# Side-chain changes in a nanobody against a DUF2489 protein

Target, a DUF2489 domain-containing protein from Myxococcales: MAEVPPTIRMQLCIEDVLRNRVPLFDGVERLLGISEQVPELARDRDLRKLAELLAQVEHLPIGAARAHWQREALHRVDRELMELERRHQDAVFYACRRLQDALGRLLA

Starting nanobody: QVQLVETGGGLVQAGGSLRLSCAASGNIPTIDFMGWYRQAPGKQRELVAAIFLDGTINYADSVQGRFTISRDNAKNAVYLQMNSLTPEDTAVYFCNAILYVPGSYDRYYNYWGQGTQVTVSS

This is the structural model for those sequences.
Amino acid sequence: MAEVPPTIRMQLCIEDVLRNRVPLFDGVERLLGISEQVPELARDRDLRKLAELLAQVEHLPIGAARAHWQREALHRVDRELMELERRHQDAVFYACRRLQDALGRLLA
Amino acid sequence: QVQLVETGGGLVQAGGSLRLSCAASGNIPTIDFMGWYRQAPGKQRELVAAIFLDGTINYADSVQGRFTISRDNAKNAVYLQMNSLTPEDTAVYFCNAILYVPGSYDRYYNYWGQGTQVTVSS
Repeated sequence: MAEVPPTIRMQLCIEDVLRNRVPLFDGVERLLGISEQVPELARDRDLRKLAELLAQVEHLPIGAARAHWQREALHRVDRELMELERRHQDAVFYACRRLQDALGRLLA
Repeated sequence: QVQLVETGGGLVQAGGSLRLSCAASGNIPTIDFMGWYRQAPGKQRELVAAIFLDGTINYADSVQGRFTISRDNAKNAVYLQMNSLTPEDTAVYFCNAILYVPGSYDRYYNYWGQGTQVTVSS
């Protein structure tokens, strides 16, 4: 995967988010990480919006951080995480669809 | 193990057309991405055309309007119709596929064909 262009890796990550293949904010975190390799998107408003949304959930166990939490603690906080995912899903999906358009223009 | 086999390359005069084909062999899981790259002597490999699982298509600026990518999901194949060819299109063309395997630890598997030569004479 490292040999795959970062713009392609972003498009694949967006499809994972939109197809619910990964937890919403795990996908957002991965997407933002890949985007650091695409300087043409450094000022993109949809990436900035996604970063703002991710910041609201960074206190919760997303991605690899979940391994550091006790199972009982995860049960208690996952309800909050699910509610935040539900609240922000439409905004994340909107930003992702706009990013797909921007990524297509970068190749073209 | 998945193998990609390209066909359709060759020698053509400027202004001519070629159609490249690439088929994946084996029992293939979901193919999230199929694309064509090319590499001219002394240059880096570049993406020419891509088609994603959701049907999104991207082209390099240099081929937009002249090349058409398509895929046949039943045959696990991708095609590149190349029209109005110029000597600058001369390169080895490589098929690429990225497969998604549910439940797999790595999830994504990246495969390359061996390449097919396209030569456009003036």

The site was mostly helical. On the target, hydrophobic Ile8, Leu12 and Leu107 lay among polar Gln11 and Gln100, acidic Glu15 and Asp16, and basic Arg19 and Arg30. Loops contributed Met1, Glu3, Val4, Pro5, Arg21 and Val22.

All structures and binding effects here were computed, not measured. Numbering is sequential along each chain, with no antibody scheme. Each mutant was compared with the baseline, meaning the best design up to that point.

## 1. Phe52→Tyr

Computed binding went down sharply with Phe52→Tyr in CDR2. The phenylalanine had packed against the target's Ile8, Gln11 and Leu12, whereas the mutant could not be placed reliably. Tyrosine adds only a hydroxyl, but burying that group without a hydrogen-bond partner may have been costly on this largely hydrophobic patch.

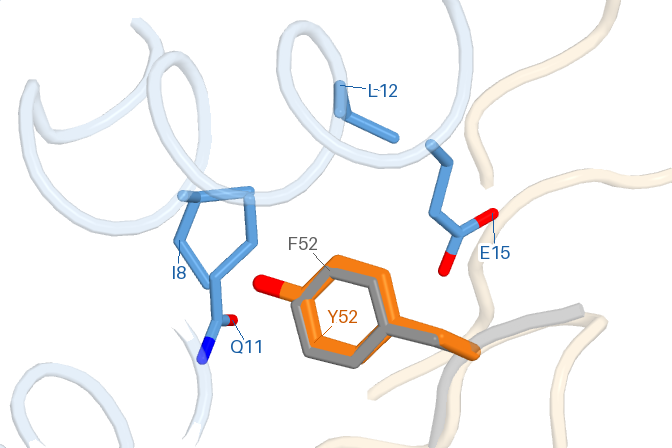
Phe52→Tyr overlaid on the baseline pose by Ile8, Gln11, Leu12 and Glu15, with the old side chain gray, the new one orange and target residues blue. Here and below, any dashes link polar atoms that lie close in one sampled model; some don't hold up in repeat predictions, and the text doesn't count them.

## 2. Thr56→Ile

Thr56→Ile, also in CDR2, made computed binding go up. Threonine had no consistent contact with the target, while isoleucine packed against its Gln100. The binder's Asp54 also gained packing against the target's Glu15. The larger nonpolar side chain probably extended the contact surface, and this mutant became the baseline.

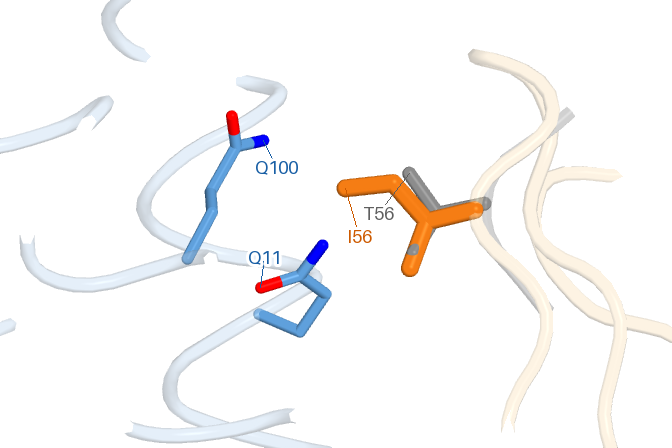
Thr56→Ile with the target's Gln11 and Gln100.

## 3. Phe52→Tyr

On the Ile56 baseline, Phe52→Tyr again sent computed binding far down. Here the original ring touched the target's Glu15 as well as Ile8, Gln11 and Leu12. The tyrosine version had no dependable pose, so the nearby isoleucine had not made the hydroxyl tolerable.

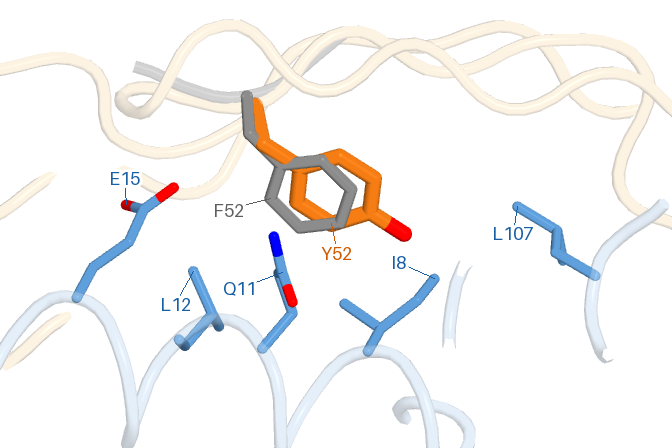
Phe52→Tyr overlaid on the baseline pose by the target's Ile8, Gln11, Leu12, Glu15 and Leu107.

## 4. Tyr100→Asp

With Tyr100→Asp in CDR3, computed binding went down steeply. Tyrosine had rested against the target's Arg21, but aspartate sat near the target's Asp16, where like charges probably repelled. Packing was also lost between the binder's Phe52, Ile98 and Tyr108 and the target's Ile8, Met1 and Asp16, respectively. A new contact from the binder's Asn110 to the target's Val4 did not compensate.

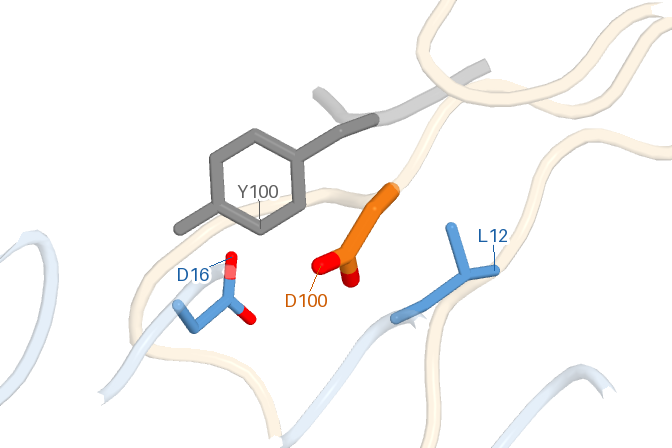
Tyr100→Asp near the target's Leu12 and Asp16, with the old binder overlaid on the new pose.

## 5. Asn110→Tyr

Asn110→Tyr in CDR3 brought computed binding down a long way. Asparagine had hydrogen-bonded to Glu3 near the target's N-terminus, and the mutant's placement was uncertain. A bulky ring may have been unable to reproduce that short polar link.

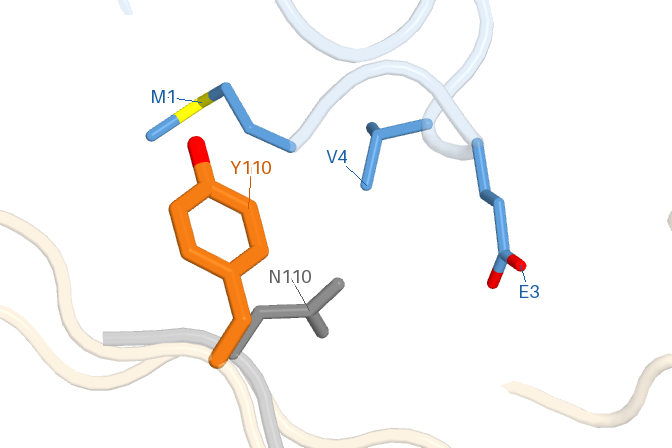
Asn110→Tyr with the target's Met1, Glu3 and Val4.

## 6. Asn58→Met

Computed binding stayed about level after Asn58→Met in CDR2. Asparagine had packed on the target's Leu107, and the longer, flexible methionine reached its Leu103 instead. This looked like an even trade of one leucine contact for another, and the baseline kept asparagine.

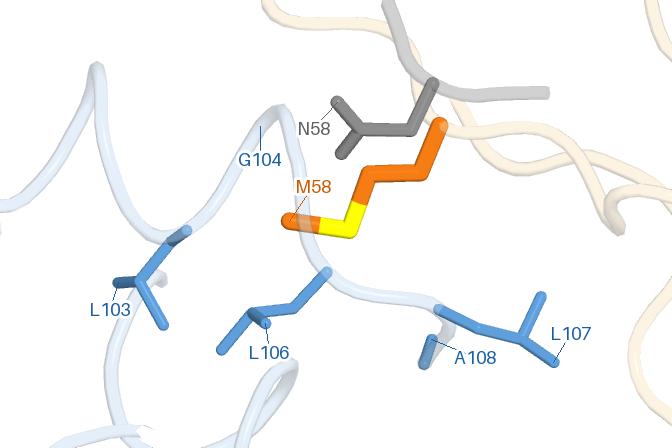
Asn58→Met with the target's Leu103, Gly104, Leu106, Leu107 and Ala108.

## 7. Ala50→Lys

Ala50→Lys in CDR2 drove computed binding well down. Alanine had made no regular target contact, yet the mutant had no trustworthy pose. A long, charged side chain may have fitted poorly near the target's hydrophobic Ile8 and Leu107. A residue without contacts is not necessarily free to change.

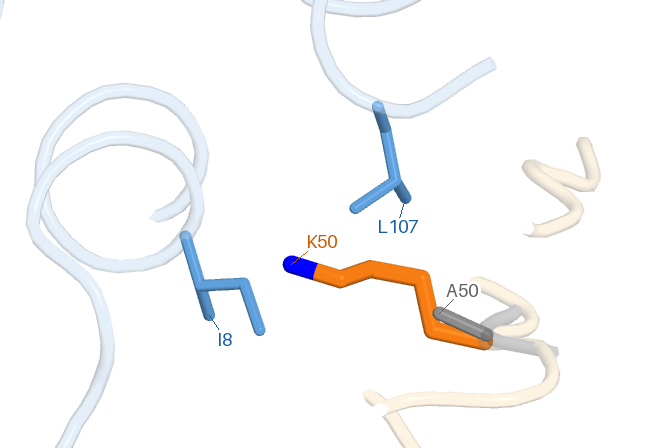
Ala50→Lys overlaid on the baseline pose by the target's Ile8 and Leu107.

## 8. Phe52→Leu

For Phe52→Leu in CDR2, computed binding went down heavily. The ring had spanned the target's Ile8, Gln11, Leu12 and Glu15, and no convincing complex emerged with leucine. Hydrophobicity alone was evidently insufficient. Together with the tyrosine results, this suggested a preference for a flat ring with no polar tip.

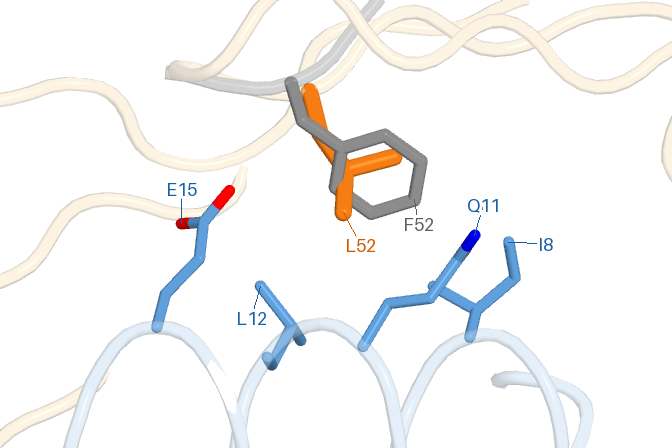
Phe52→Leu with the target's Ile8, Gln11, Leu12 and Glu15.

## 9. Asp32→Gln

Asp32→Gln in CDR1 took computed binding sharply down. Aspartate had formed a salt bridge with the target's Arg21 while sitting near its acidic Glu15 and Asp16. Neutral glutamine could have eased that repulsion, but the mutant lacked a reliable pose. The salt bridge was probably worth more than the nearby like charges cost.

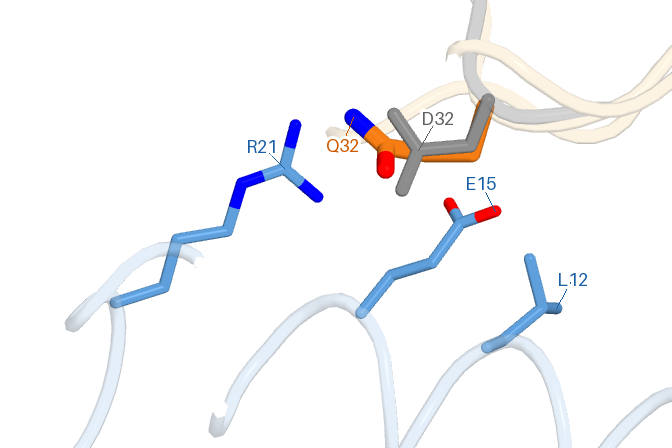
Asp32→Gln overlaid on the baseline pose by the target's Leu12, Glu15 and Arg21.

## 10. Phe33→Tyr

Computed binding went far down with Phe33→Tyr in CDR1. Both rings packed on the target's Ile8, so the contacts did not explain the drop. The added hydroxyl may have crowded a snug, nonpolar space.

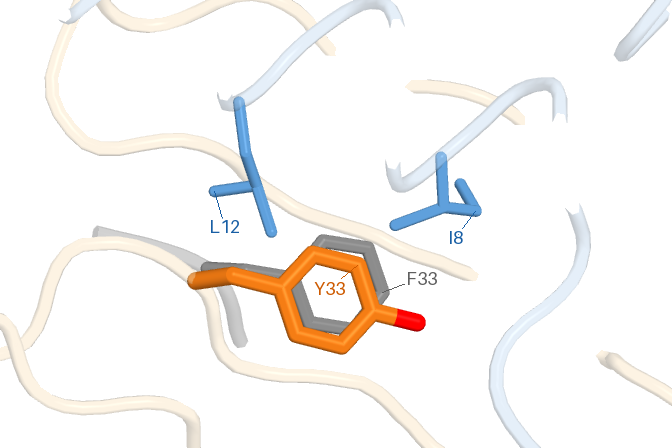
Phe33→Tyr with the target's Ile8 and Leu12.

## 11. Tyr108→His

After Tyr108→His in CDR3, computed binding went up. Tyrosine had packed on the target's Met1, Leu12 and Asp16 and hydrogen-bonded to that aspartate. Histidine kept only the Met1 contact, so the gain had no evident source in the contacts, although a smaller ring may have fitted more easily. This became the baseline, carrying Thr56→Ile/Tyr108→His.

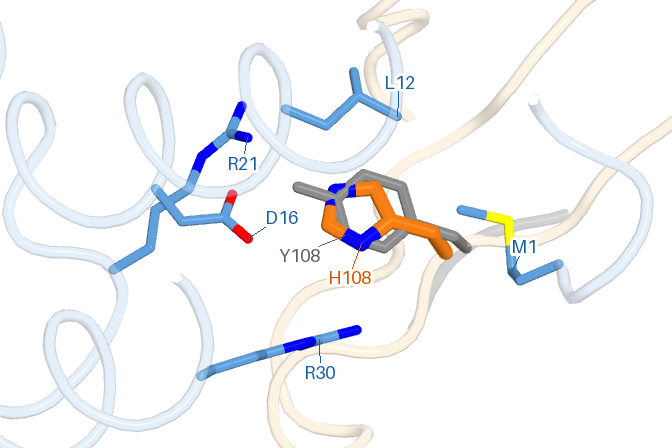
Tyr108→His with the target's Met1, Leu12, Asp16, Arg21 and Arg30.

## 12. Phe52→Tyr

Tried alongside Ile56 and His108, Phe52→Tyr once more pushed computed binding steeply down. In this baseline, phenylalanine reached the target's Leu107 in addition to Ile8, Gln11, Leu12 and Glu15. Tyrosine again gave no reliable placement, reinforcing the inference that the ring sat in a closely fitted spot.

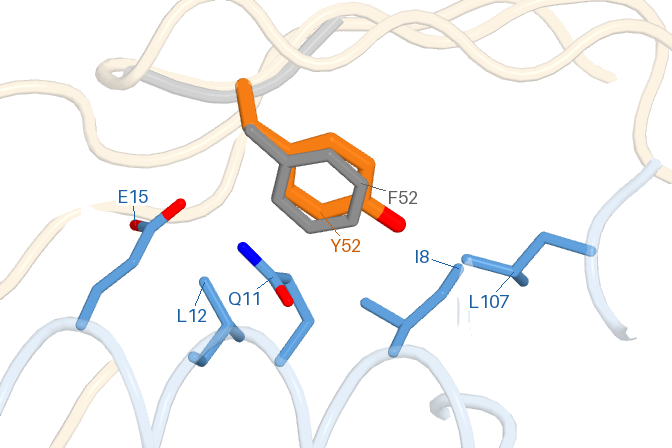
Phe52→Tyr overlaid on the baseline pose by the target's Ile8, Gln11, Leu12, Glu15 and Leu107.

## 13. Asp54→Leu

Asp54→Leu in CDR2 left computed binding essentially unchanged. Aspartate had hydrogen-bonded to the target's Gln11 and Gln100 but pressed against the like-charged Glu15. Leucine gave up those bonds and packed on the target's Glu15 and Arg19. The binder's Asp32 also ceased to sit close to Glu15, and its Asn110 picked up the target's Val4. Reduced repulsion and new packing may have just offset the lost bonds, and the change was not kept.

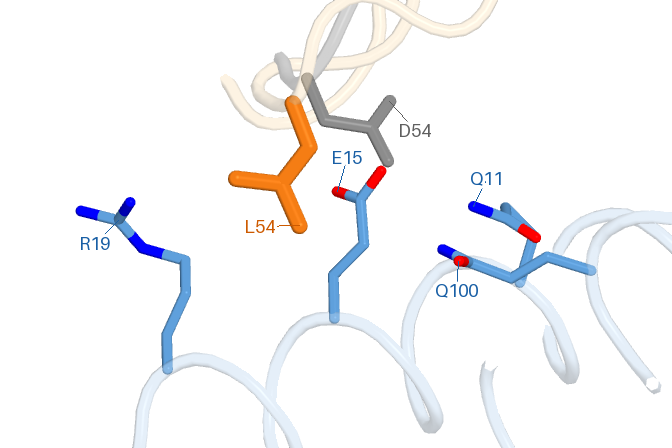
Asp54→Leu with the target's Gln11, Glu15, Arg19 and Gln100.

## 14. Asn58→Met

Repeating Asn58→Met on the His108 baseline moved computed binding neither clearly up nor down. This time methionine packed on the target's Leu107, just as asparagine had. The more hydrophobic side chain apparently added little, so asparagine stayed.

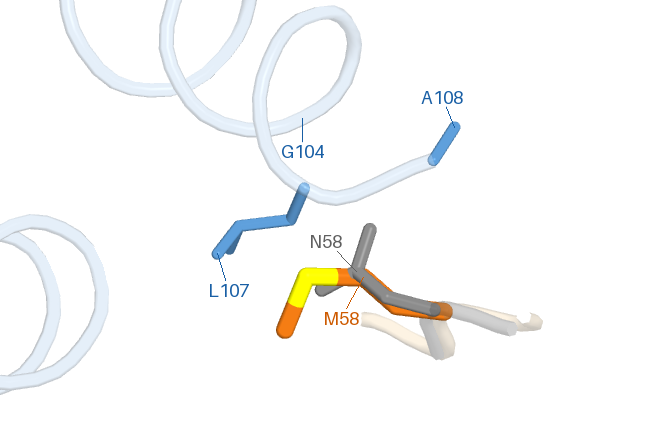
Asn58→Met with the target's Gly104, Leu107 and Ala108.

## 15. Asp54→Ser

Computed binding went up with Asp54→Ser in CDR2. Serine gave up aspartate's hydrogen bonds to the target's Gln11 and Gln100, but replaced the like-charge contact with Glu15 with a hydrogen bond. As with leucine, the binder's Asp32 no longer sat close to Glu15, and its Asn110 gained packing on the target's Val4.

Leucine had also removed the charge without a net gain, so serine's advantage plausibly came from a small hydroxyl-bearing side chain that could donate to the carboxylate. The change joined Ile56 and His108 in the baseline.

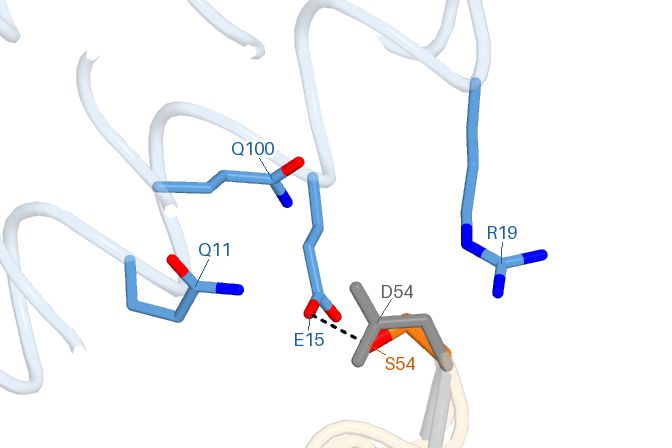
Asp54→Ser with the target's Gln11, Glu15, Arg19 and Gln100.

## 16. Tyr59→Asn

Tyr59→Asn in CDR2 made little difference to computed binding. Both residues only grazed the target's Leu107, which suggested a peripheral position. The binder's Asn110 lost its packing on the target's Val4 at no clear cost, and tyrosine was retained.

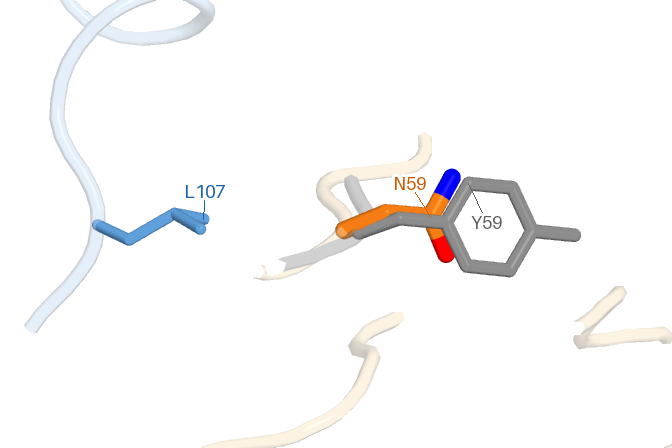
Tyr59→Asn with the target's Leu107.

## 17. Phe33→Trp

Phe33→Trp in CDR1 sent computed binding down by a wide margin. Tryptophan still packed on the target's Ile8, so again the contacts offered no explanation. Both replacements tried here were larger and more polar than phenylalanine, hinting at a tight, nonpolar fit. The baseline stood.

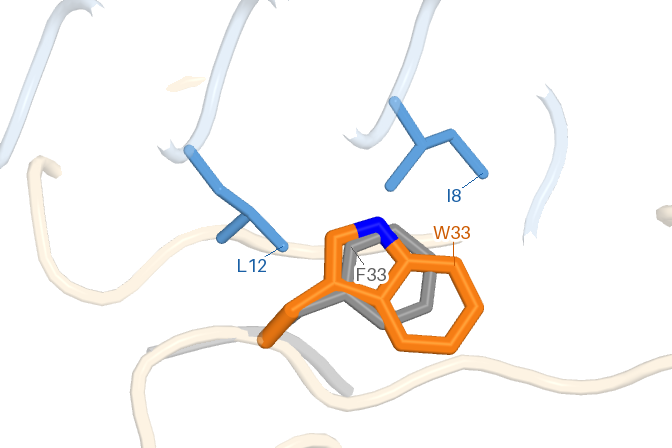
Phe33→Trp with the target's Ile8 and Leu12.

## The resulting design

The best design was mutant 15, carrying Asp54→Ser/Thr56→Ile/Tyr108→His. Its computed binding was far above that of the starting nanobody, and its interface was predicted with confidence.

Final nanobody: QVQLVETGGGLVQAGGSLRLSCAASGNIPTIDFMGWYRQAPGKQRELVAAIFLSGIINYADSVQGRFTISRDNAKNAVYLQMNSLTPEDTAVYFCNAILYVPGSYDRHYNYWGQGTQVTVSS

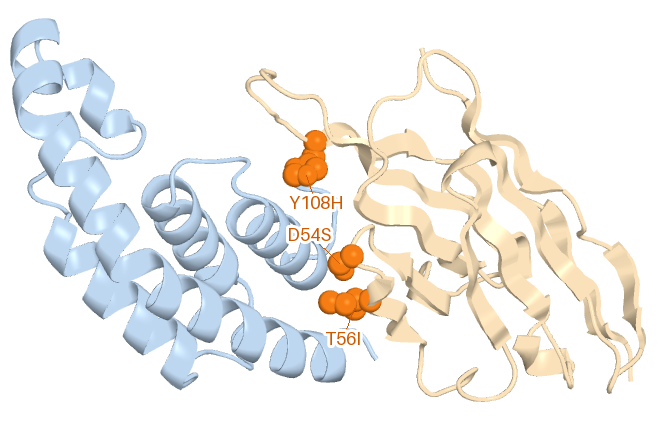
The whole final complex, with the target pale blue, the binder pale orange and the side chains that differ from the start as orange spheres.

## What this target wanted from a binder

The predictions favored a hydrophobic center with the binder's Phe33 on the target's Ile8 and its Phe52 across Ile8, Gln11, Leu12 and Glu15. Even close chemical relatives fared much worse at both positions. The binder's Ile98 added packing on the target's Met1, Val4 and Leu12, though it was never varied.

Around that center, they favored an acid at binder position 32 and an aromatic ring at 100, both engaging the target's Arg21, and a short hydrogen-bond donor at 110 for the target's Glu3. Predicted gains came from a small neutral donor at 54 facing the target's Glu15, a branched hydrophobe at 56 against its Gln100, and histidine at 108 by its Met1 and Leu12. Binder positions 58 and 59 tolerated the changes tried without benefiting.

The predictions argued against enlarging Phe33, adding a hydroxyl to Phe52 or removing its ring, and placing lysine at 50 or tyrosine at 110. They also disfavored acids near the target's Glu15 and Asp16, except where one formed a salt bridge, as the binder's Asp32 did.